A methionine in one of the target's helices lay at the heart of this site, with an arginine-rich loop on one side and a proline, glutamine and histidine on the other. The target was a uracil DNA glycosylase superfamily protein from an unclassified Geodermatophilus, possibly a single domain of it, and the binder was a 78-residue minibinder. Every structure and change in binding described here was computed, not measured.

Target sequence: MSAPPRVRGVRNRLAYAEGTLLDERIVPGSVTARHARLGEPHVAELNRWARDVAAAERRRVPFLDPESGGAAARVLVLLQDPSEVAAHGSRLISRHNNDMTAANTHRISTEVGLPHATTVHWNVVPWWVADPAIPAGERLGLSAAARRARPHLGTLLGLLPDVRVVVLLGRLAQQAWDASGLRPGSREVLRAPHPSPQAIHQTDPATGRRNGDVLRDVLAEAAAQVR

Starting binder: MMTEEEVREEYLENLDEVLRNAREEGLYDEENDTINKAGVRKILKYYQLDEFEEEDYPKVEKAIDEFMDNILEYFRRR

Computed backbone of the complex, before any changes:
């Protein structure tokens, strides 16, 4: 009948109910415990790659989530770049983060039968493009950052041999992907609206479709293709 | 049911994502230091739909009004 009682500070209700929420204030030790697993076999090489990118680019780069499929993932889900929370907070790219974008991604993916273990979540640009810690003279616009990130994203794809579908979430991620010039090889590329509340509640004027419905259908298609 | 303080605190945690989205949509004009307040409020209302229960909406709307009174300071820091 009604939704479960609201818990203060919990935006990602599904992750909280599952015991997977990444928020130290709500679930003390949750982020620390997840970071202790960064070396597990399915993510170890990926997280070594993330450290190498951070060093090469002199940028803060979050880690890949050990709750994901890691190297065994069949679907790669990309946003444009890390949020401030991912870059400076949890330091993980994860649908278990305590923000509305992660919450909607996790909820909708779960509803269509796309489990976290089948996916790996990441960004076209591995670092937060607008990070104030980047000196102003060194900060690149999104397209230039995407072109600079291209070799790293190419390496990442090589570390994900089982990925058959790449899903680009949101207009800016799609623009960054296109600007990078990266070729997906034999992988199919699907495009969907961004999962944030401001995106999913709007209607695309060209098609008349609600963005949340389009996002759901695309994630369901990705799930179907890799079953 | 949430208190006014609880609503305000939780609402402010969305702020960085909202400000980032608002900048990406061109709602903040850095050159003239002006902001499309109606546009930002629309974004905040969408977050209200997904994050809060209807019983707390009056408190959320009050928090939004208070935030909008100080909106330019938030954009200047980001």
């Amino acid at each position: 009948m009604s939704a479960p009682p609201r818990v203060r500070g919990v935006r990602n209700r599904l992750a909280y109910a599952e015991g997977t929420l990444l928020d130290e204030r709500i679930v003390p030790g949750s982020v620390t415990a997840r970071h202790a697993r960064l070396g597990e076999p399915h993510v170890a090489e990926l997280n070594r790659w993330a450290r190498d990118v951070a060093a090469a680019e002199r940028r803060r780069v979050p880690f890949l989530d050990p709750e994901s499929g890691g190297a065994a993932a069949r679907v790669l889900v990309l946003l444009q770049d890390p949020s401030e929370v991912a870059a400076h907070g949890s330091r993980l790219i994860s649908r278990h983060n305590n923000d509305m974008t992660a919450a909607n991604t996790h909820r909708i993916s779960t509803e269509v039968g796309l489990p976290h273990a089948t996916t790996v979540h990441w960004n076209v640009v591995p670092w937060w493009v607008a990070d104030p810690a980047i000196p102003a003279g060194e900060r690149l616009g999104l397209s230039a950052a995407a072109r600079r990130a291209r070799p790293h994203l190419g390496t990442l794809l090589g570390l994900l041999p089982d990925v058959r579908v790449v899903v680009l979430l949101g207009r800016l991620a799609q623009q960054a992907w296109d600007a990078s010039g990266l070729r997906p090889g034999s992988r199919e590329v699907l495009r969907a609206p961004h999962p944030s509340p401001q995106a999913i509640h709007q209607t695309d004027p060209a098609t008349g479709r609600r963005n949340g419905d389009v996002l759901r259908d695309v994630l369901a298609e990705a799930a179907a293709q890799v079953r | 049911m949430m208190t006014e303080e609880e609503v305000r605190e939780e609402y402010l945690e969305n702020l960085d994502e909202v400000l980032r989205n608002a900048r990406e949509e061109g709602l903040y004009d850095e050159e003239n230091d002006t902001i499309n307040k109606a546009g930002v409020r629309k974004i905040l209302k969408y977050y209200q739909l997904d994050e809060f229960e209807e019983e707390d909406y009056p408190k959320v709307e009050k928090a939004i009004d208070e935030f909008m009174d100080n909106i330019l300071e938030y954009f200047r820091r980001r």

Each mutant was compared with the parent sequence, meaning the best design up to that point.

The first mutant changed the binder's glutamate 6 to leucine and was expected to be a weaker binder. Glu6, in the first helix, had rested against the target's Arg8. The mutant could not be placed reliably, but losing an acid beside an arginine was a plausible cause.

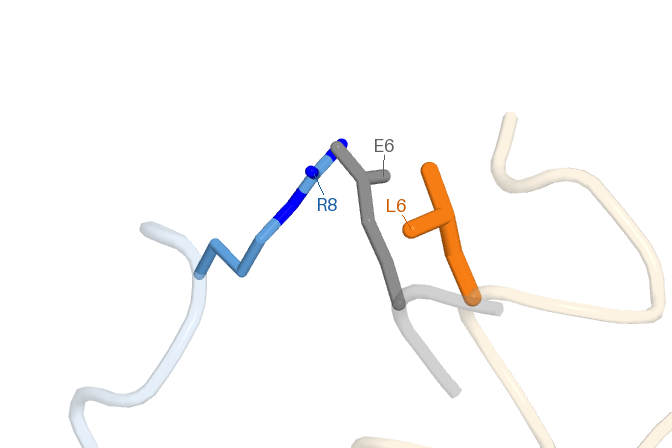
Glutamate 6 to leucine near the target's Arg8, with the old side chain gray, the new one orange and target residues blue. Dashes in these pictures mark polar contacts in a single prediction; only those that persist from model to model count as bonds in the text.

Changing isoleucine 43 to threonine, in the second helix, left predicted binding about the same. Isoleucine had packed against the target's Gln198, which the smaller threonine only grazed, so that contact seemed to matter little.

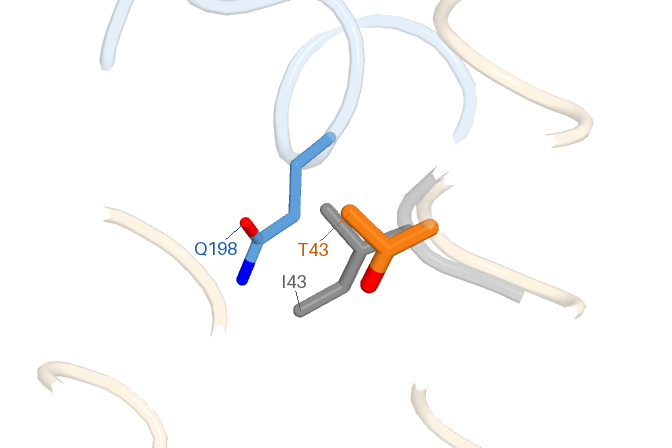
Isoleucine 43 to threonine, beside the target's Gln198.

Methionine 2 to tryptophan made no real difference to expected binding. The large ring extended this loop residue's reach from the target's Arg6 to Val7 and Arg8, while the binder's Arg20 lost a hydrogen bond to the target's Pro82 backbone.

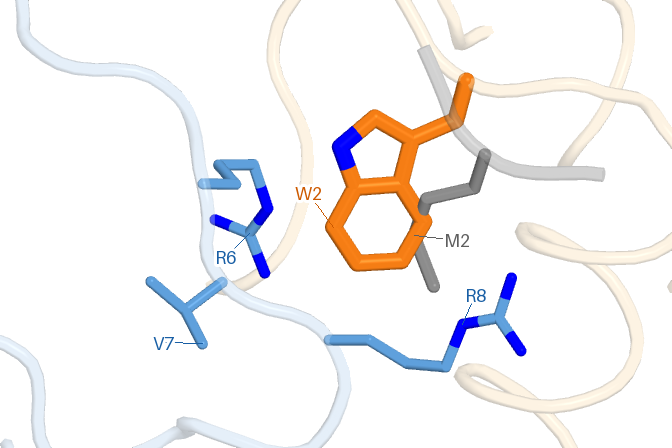
Methionine 2 to tryptophan, with the target's Arg6, Val7 and Arg8.

Glutamate 6 to methionine, paired with glutamate 53 to threonine, gave what was expected to be a weaker binder. Glu53, in a loop, had touched the target's Arg6 and formed a salt bridge with its Arg13. No dependable pose emerged, though both edits removed negative charge facing arginines.

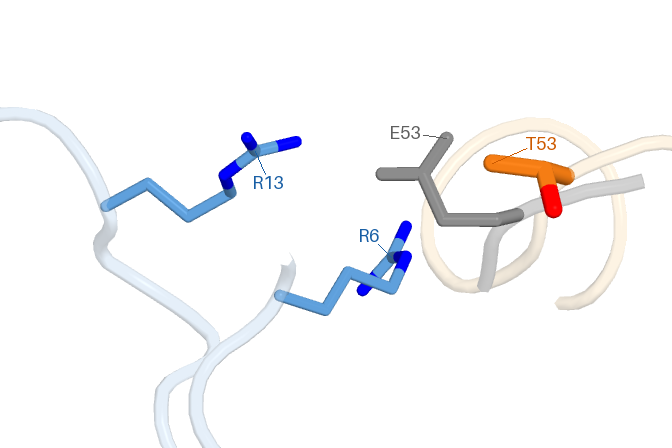
Glutamate 53 to threonine, near the target's Arg6 and Arg13.

With tyrosine 47 to lysine and glutamate 51 to serine, binding was predicted to weaken. In the second helix, Tyr47 had covered the target's Met100 and Pro197, and Glu51 had paired with its Arg11. Lysine seemed a poor match for that nonpolar patch, but the pose was uncertain and the edits could not be separated.

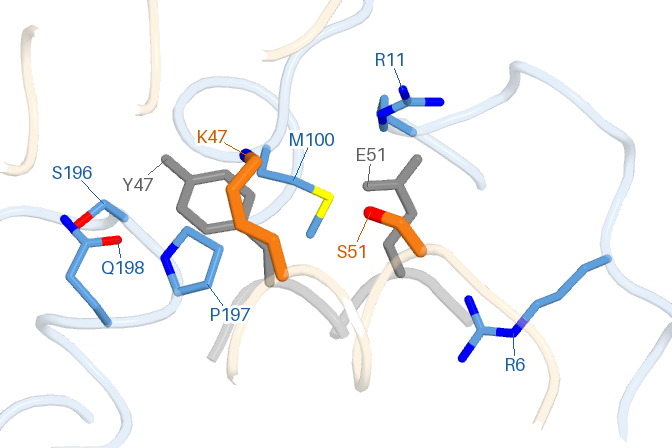
Tyrosine 47 to lysine and glutamate 51 to serine, with the target's Arg6, Arg11, Met100 and Pro197.

The mutant carrying glutamate 10 to arginine was expected to be a weaker binder. Glu10 had hydrogen-bonded to the backbone of the target's Gly9. The model found no convincing placement, perhaps because the new positive charge faced an already basic loop.

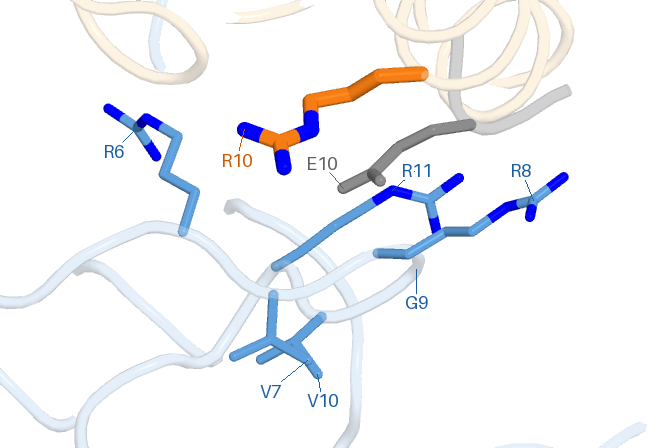
Glutamate 10 to arginine, against the target's loop from Arg6 to Arg11.

Glutamate 51 to isoleucine was expected to make a stronger binder, and it was carried forward. The position kept its backbone hydrogen bond to the target's Arg6 but gave up its salt bridge to Arg11. The binder's Glu13 also traded its salt bridge with Arg11 for a backbone hydrogen bond. These contacts did not clearly explain the gain.

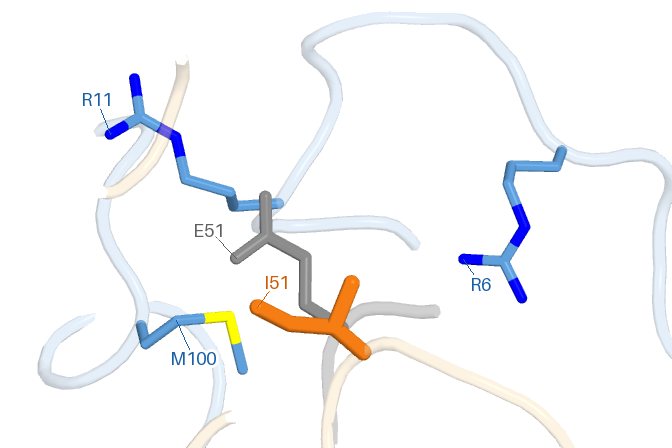
Glutamate 51 to isoleucine, among the target's Arg6, Arg11 and Met100.

Asparagine 21 to aspartate produced what was expected to be a much stronger binder, which became the parent sequence. This first-helix residue lost its hydrogen bond to the target's Gln198 but still packed there, and the binder's Glu24 regained contact with the target's Gln80 and Leu172. The carboxylate may have suited these polar surroundings, although the contacts hardly accounted for so large an effect.

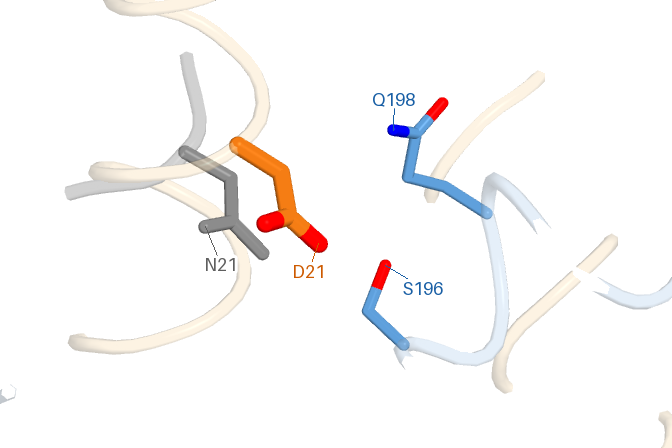
Asparagine 21 to aspartate, near the target's Ser196 and Gln198.

Combining asparagine 14 to leucine with aspartate 21 to asparagine greatly weakened predicted binding. Leu14 lay against the target's Arg11 as asparagine had, while the restored Asn21 scarcely reached its Gln198. Given the previous mutant, losing the aspartate was the likelier cause, though leucine could have contributed.

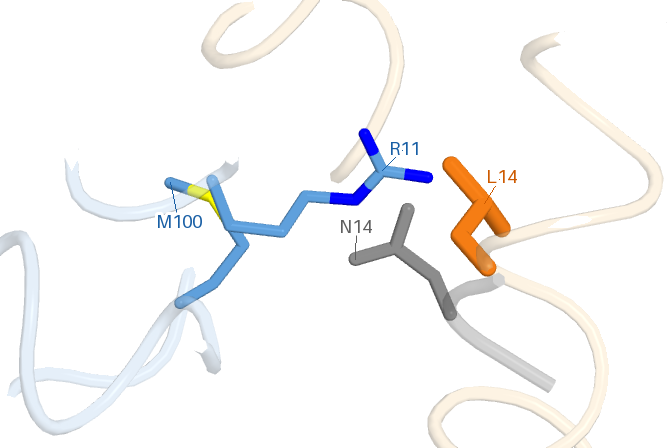
Asparagine 14 to leucine, with the target's Arg11 and Met100.

Glutamate 13 to phenylalanine together with aspartate 50 to serine was expected to give a far weaker binder. Phe13 touched the target's Gly9, Arg11 and Arg25 but could not keep the salt bridge to Arg25. Ser50 retained Pro197 and a hydrogen bond to His201 on the target, but lost Met100 and Asn104. Either loss could have been responsible.

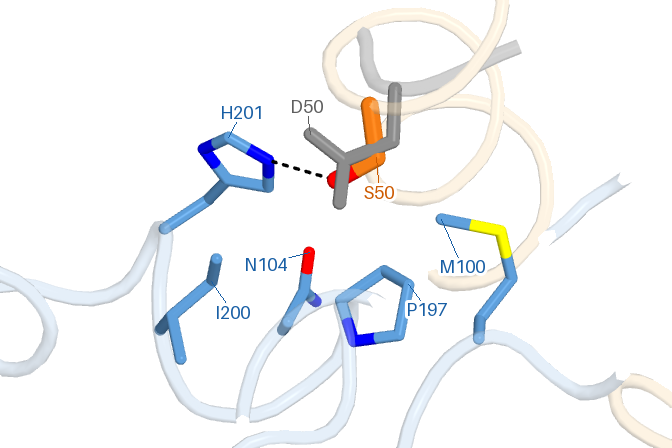
Aspartate 50 to serine, with the target's Met100, Asn104, Pro197 and His201.

After glutamate 17 to arginine, the design was expected to be a much weaker binder. Despite the target's nearby Asp99, Glu17 had accepted hydrogen bonds from the Met100 and Thr101 backbone and the Thr101 side chain. Arginine, a donor, only brushed Thr101 and His194. Those bonds apparently outweighed any repulsion between the acids.

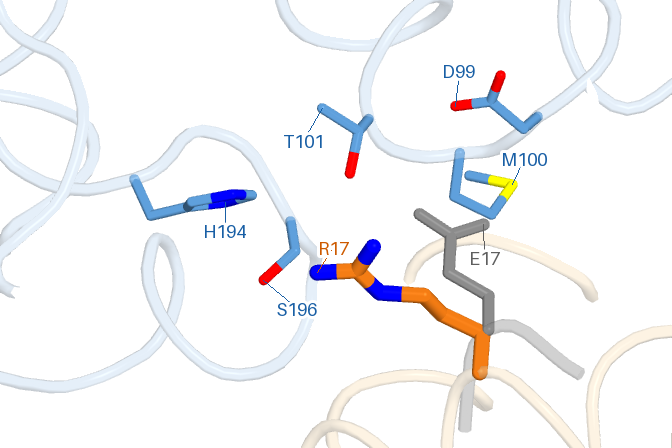
Glutamate 17 to arginine, near the target's Asp99, Met100, Thr101 and His194.

Methionine 2 to leucine and glutamate 24 to asparagine were together expected to yield a stronger binder, and both were kept. Leu2 let go of the target's Arg6. Asn24 stayed on the target's Leu172, losing a hydrogen bond to Gln80 but removing a negative charge near Asp81. The binder's Arg20 gained a hydrogen bond to the Asp81 backbone, and its Asp21 one to the target's Ser196. Relieved repulsion may have helped, but neither edit was tried alone.

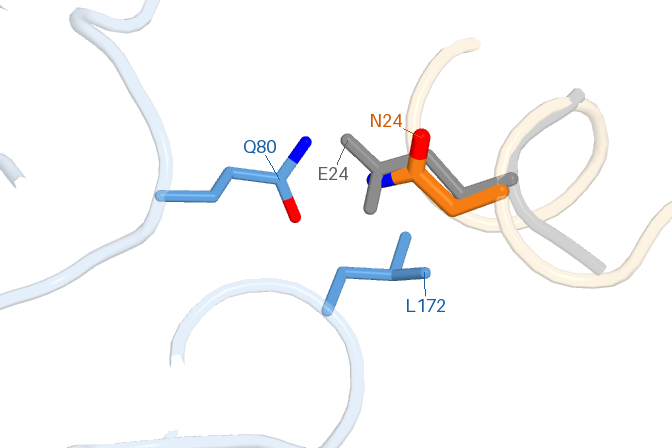
Glutamate 24 to asparagine, beside the target's Gln80 and Leu172.

A far weaker binder was predicted for glutamate 13 to aspartate with tyrosine 47 to isoleucine. Asp13 kept the charge but lost the salt bridges to the target's Arg11 and Arg25, while Ile47 held the target's Met100 but not Pro197. Both replacements were probably too short, though their shares of the loss were unknown.

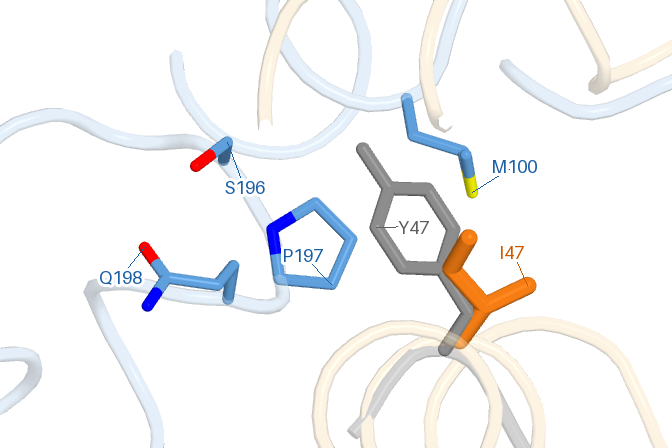
Tyrosine 47 to isoleucine, with the target's Met100 and Pro197.

The mutant with leucine 44 to phenylalanine and glutamate 53 to aspartate was expected to be a stronger binder and became the parent sequence. Position 44 made no lasting target contact either way, and Asp53 preserved the salt bridge its predecessor now made with the target's Arg6. The binder's Ile51 settled against the target's Met100, suggesting a subtle repacking that neither edit could claim alone.

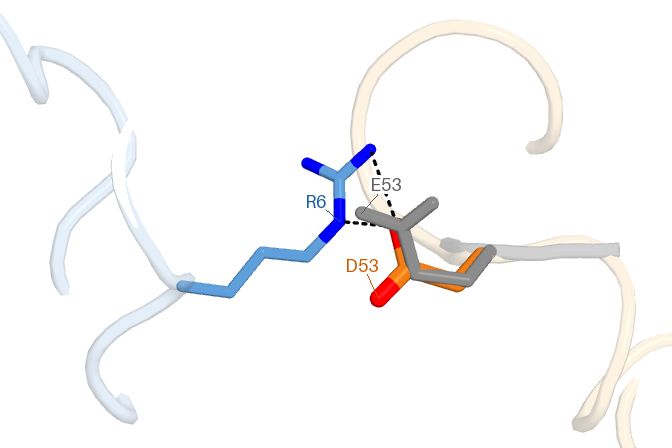
Glutamate 53 to aspartate, beside the target's Arg6.

Tyrosine 46 to tryptophan plus phenylalanine 52 to glutamine sharply reduced expected binding. Trp46 met the same target residues as tyrosine: Gln198, His201 and Gln202. In the loop, Gln52 lost the backbone hydrogen bond to the target's Arg6, and the binder's Glu6 and Glu10 lost contacts with Arg8. A loosened hold on the basic loop was one possible reason.

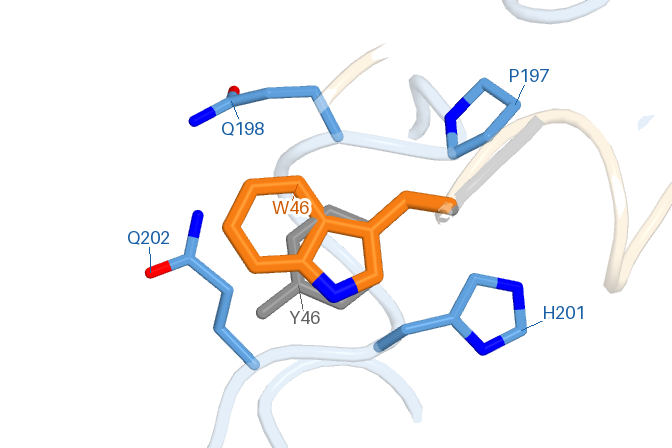
Tyrosine 46 to tryptophan, with the target's Pro197, Gln198, His201 and Gln202.

Aspartate 21 to threonine was expected to leave a much weaker binder. Threonine still packed on the target's Gln198 but lost the hydrogen bond to Ser196, and the binder's Ile51 slipped off Met100. Since neutral asparagine had also fared much worse, the carboxylate itself appeared to matter.

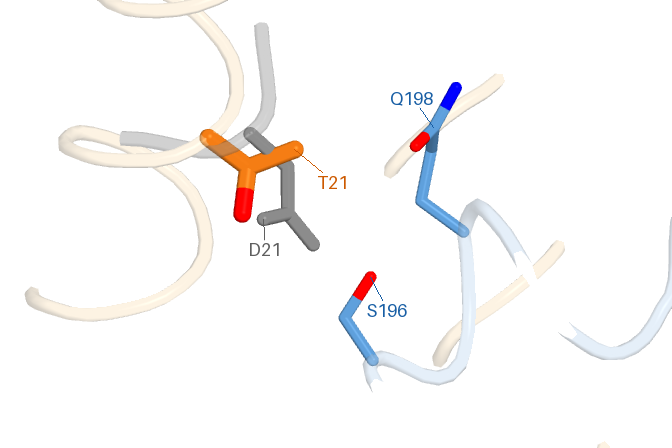
Aspartate 21 to threonine, near the target's Ser196 and Gln198.

The best design carried Leu2, Asp21, Asn24, Phe44, Ile51 and Asp53. It had a confidently modelled interface and was expected to be a far stronger binder than the starting design.

Final binder: MLTEEEVREEYLENLDEVLRDARNEGLYDEENDTINKAGVRKIFKYYQLDIFDEEDYPKVEKAIDEFMDNILEYFRRR

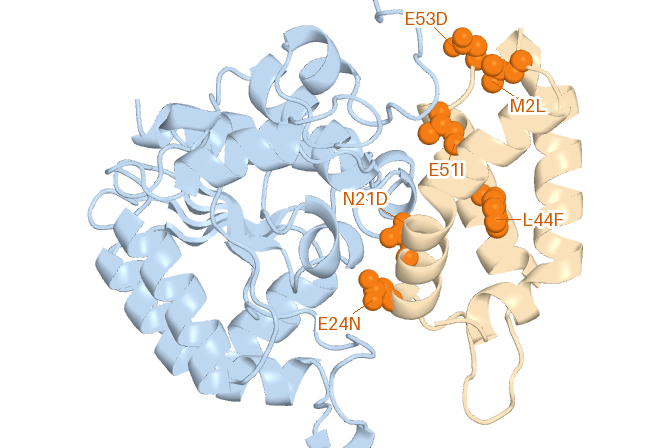
The final complex, with the target pale blue, the binder pale orange and side chains that differ from the start as orange spheres.

The predictions favored a binder with well-placed acids along its first helix. The clearest cases were Asp21, by the target's Ser196 and Gln198, and Glu17, at its Met100 and Thr101. Glu6 and Glu10 suited the target's Arg8 and Gly9, while isoleucine at 51, near Met100, was preferred to glutamate.

Paired edits gave less certain support for a full-length glutamate at 13 reaching the target's Arg11 and Arg25, Tyr47 over its Met100 and Pro197, Asp50 at its His201, and a neutral residue at 24 near its Asp81. They also argued for keeping Tyr46, Phe52 and an acid at 53. The changes to avoid were arginine at 10 or 17, a nonpolar residue at 6 and a neutral one at 21, while extra bulk at position 2 brought no predicted benefit.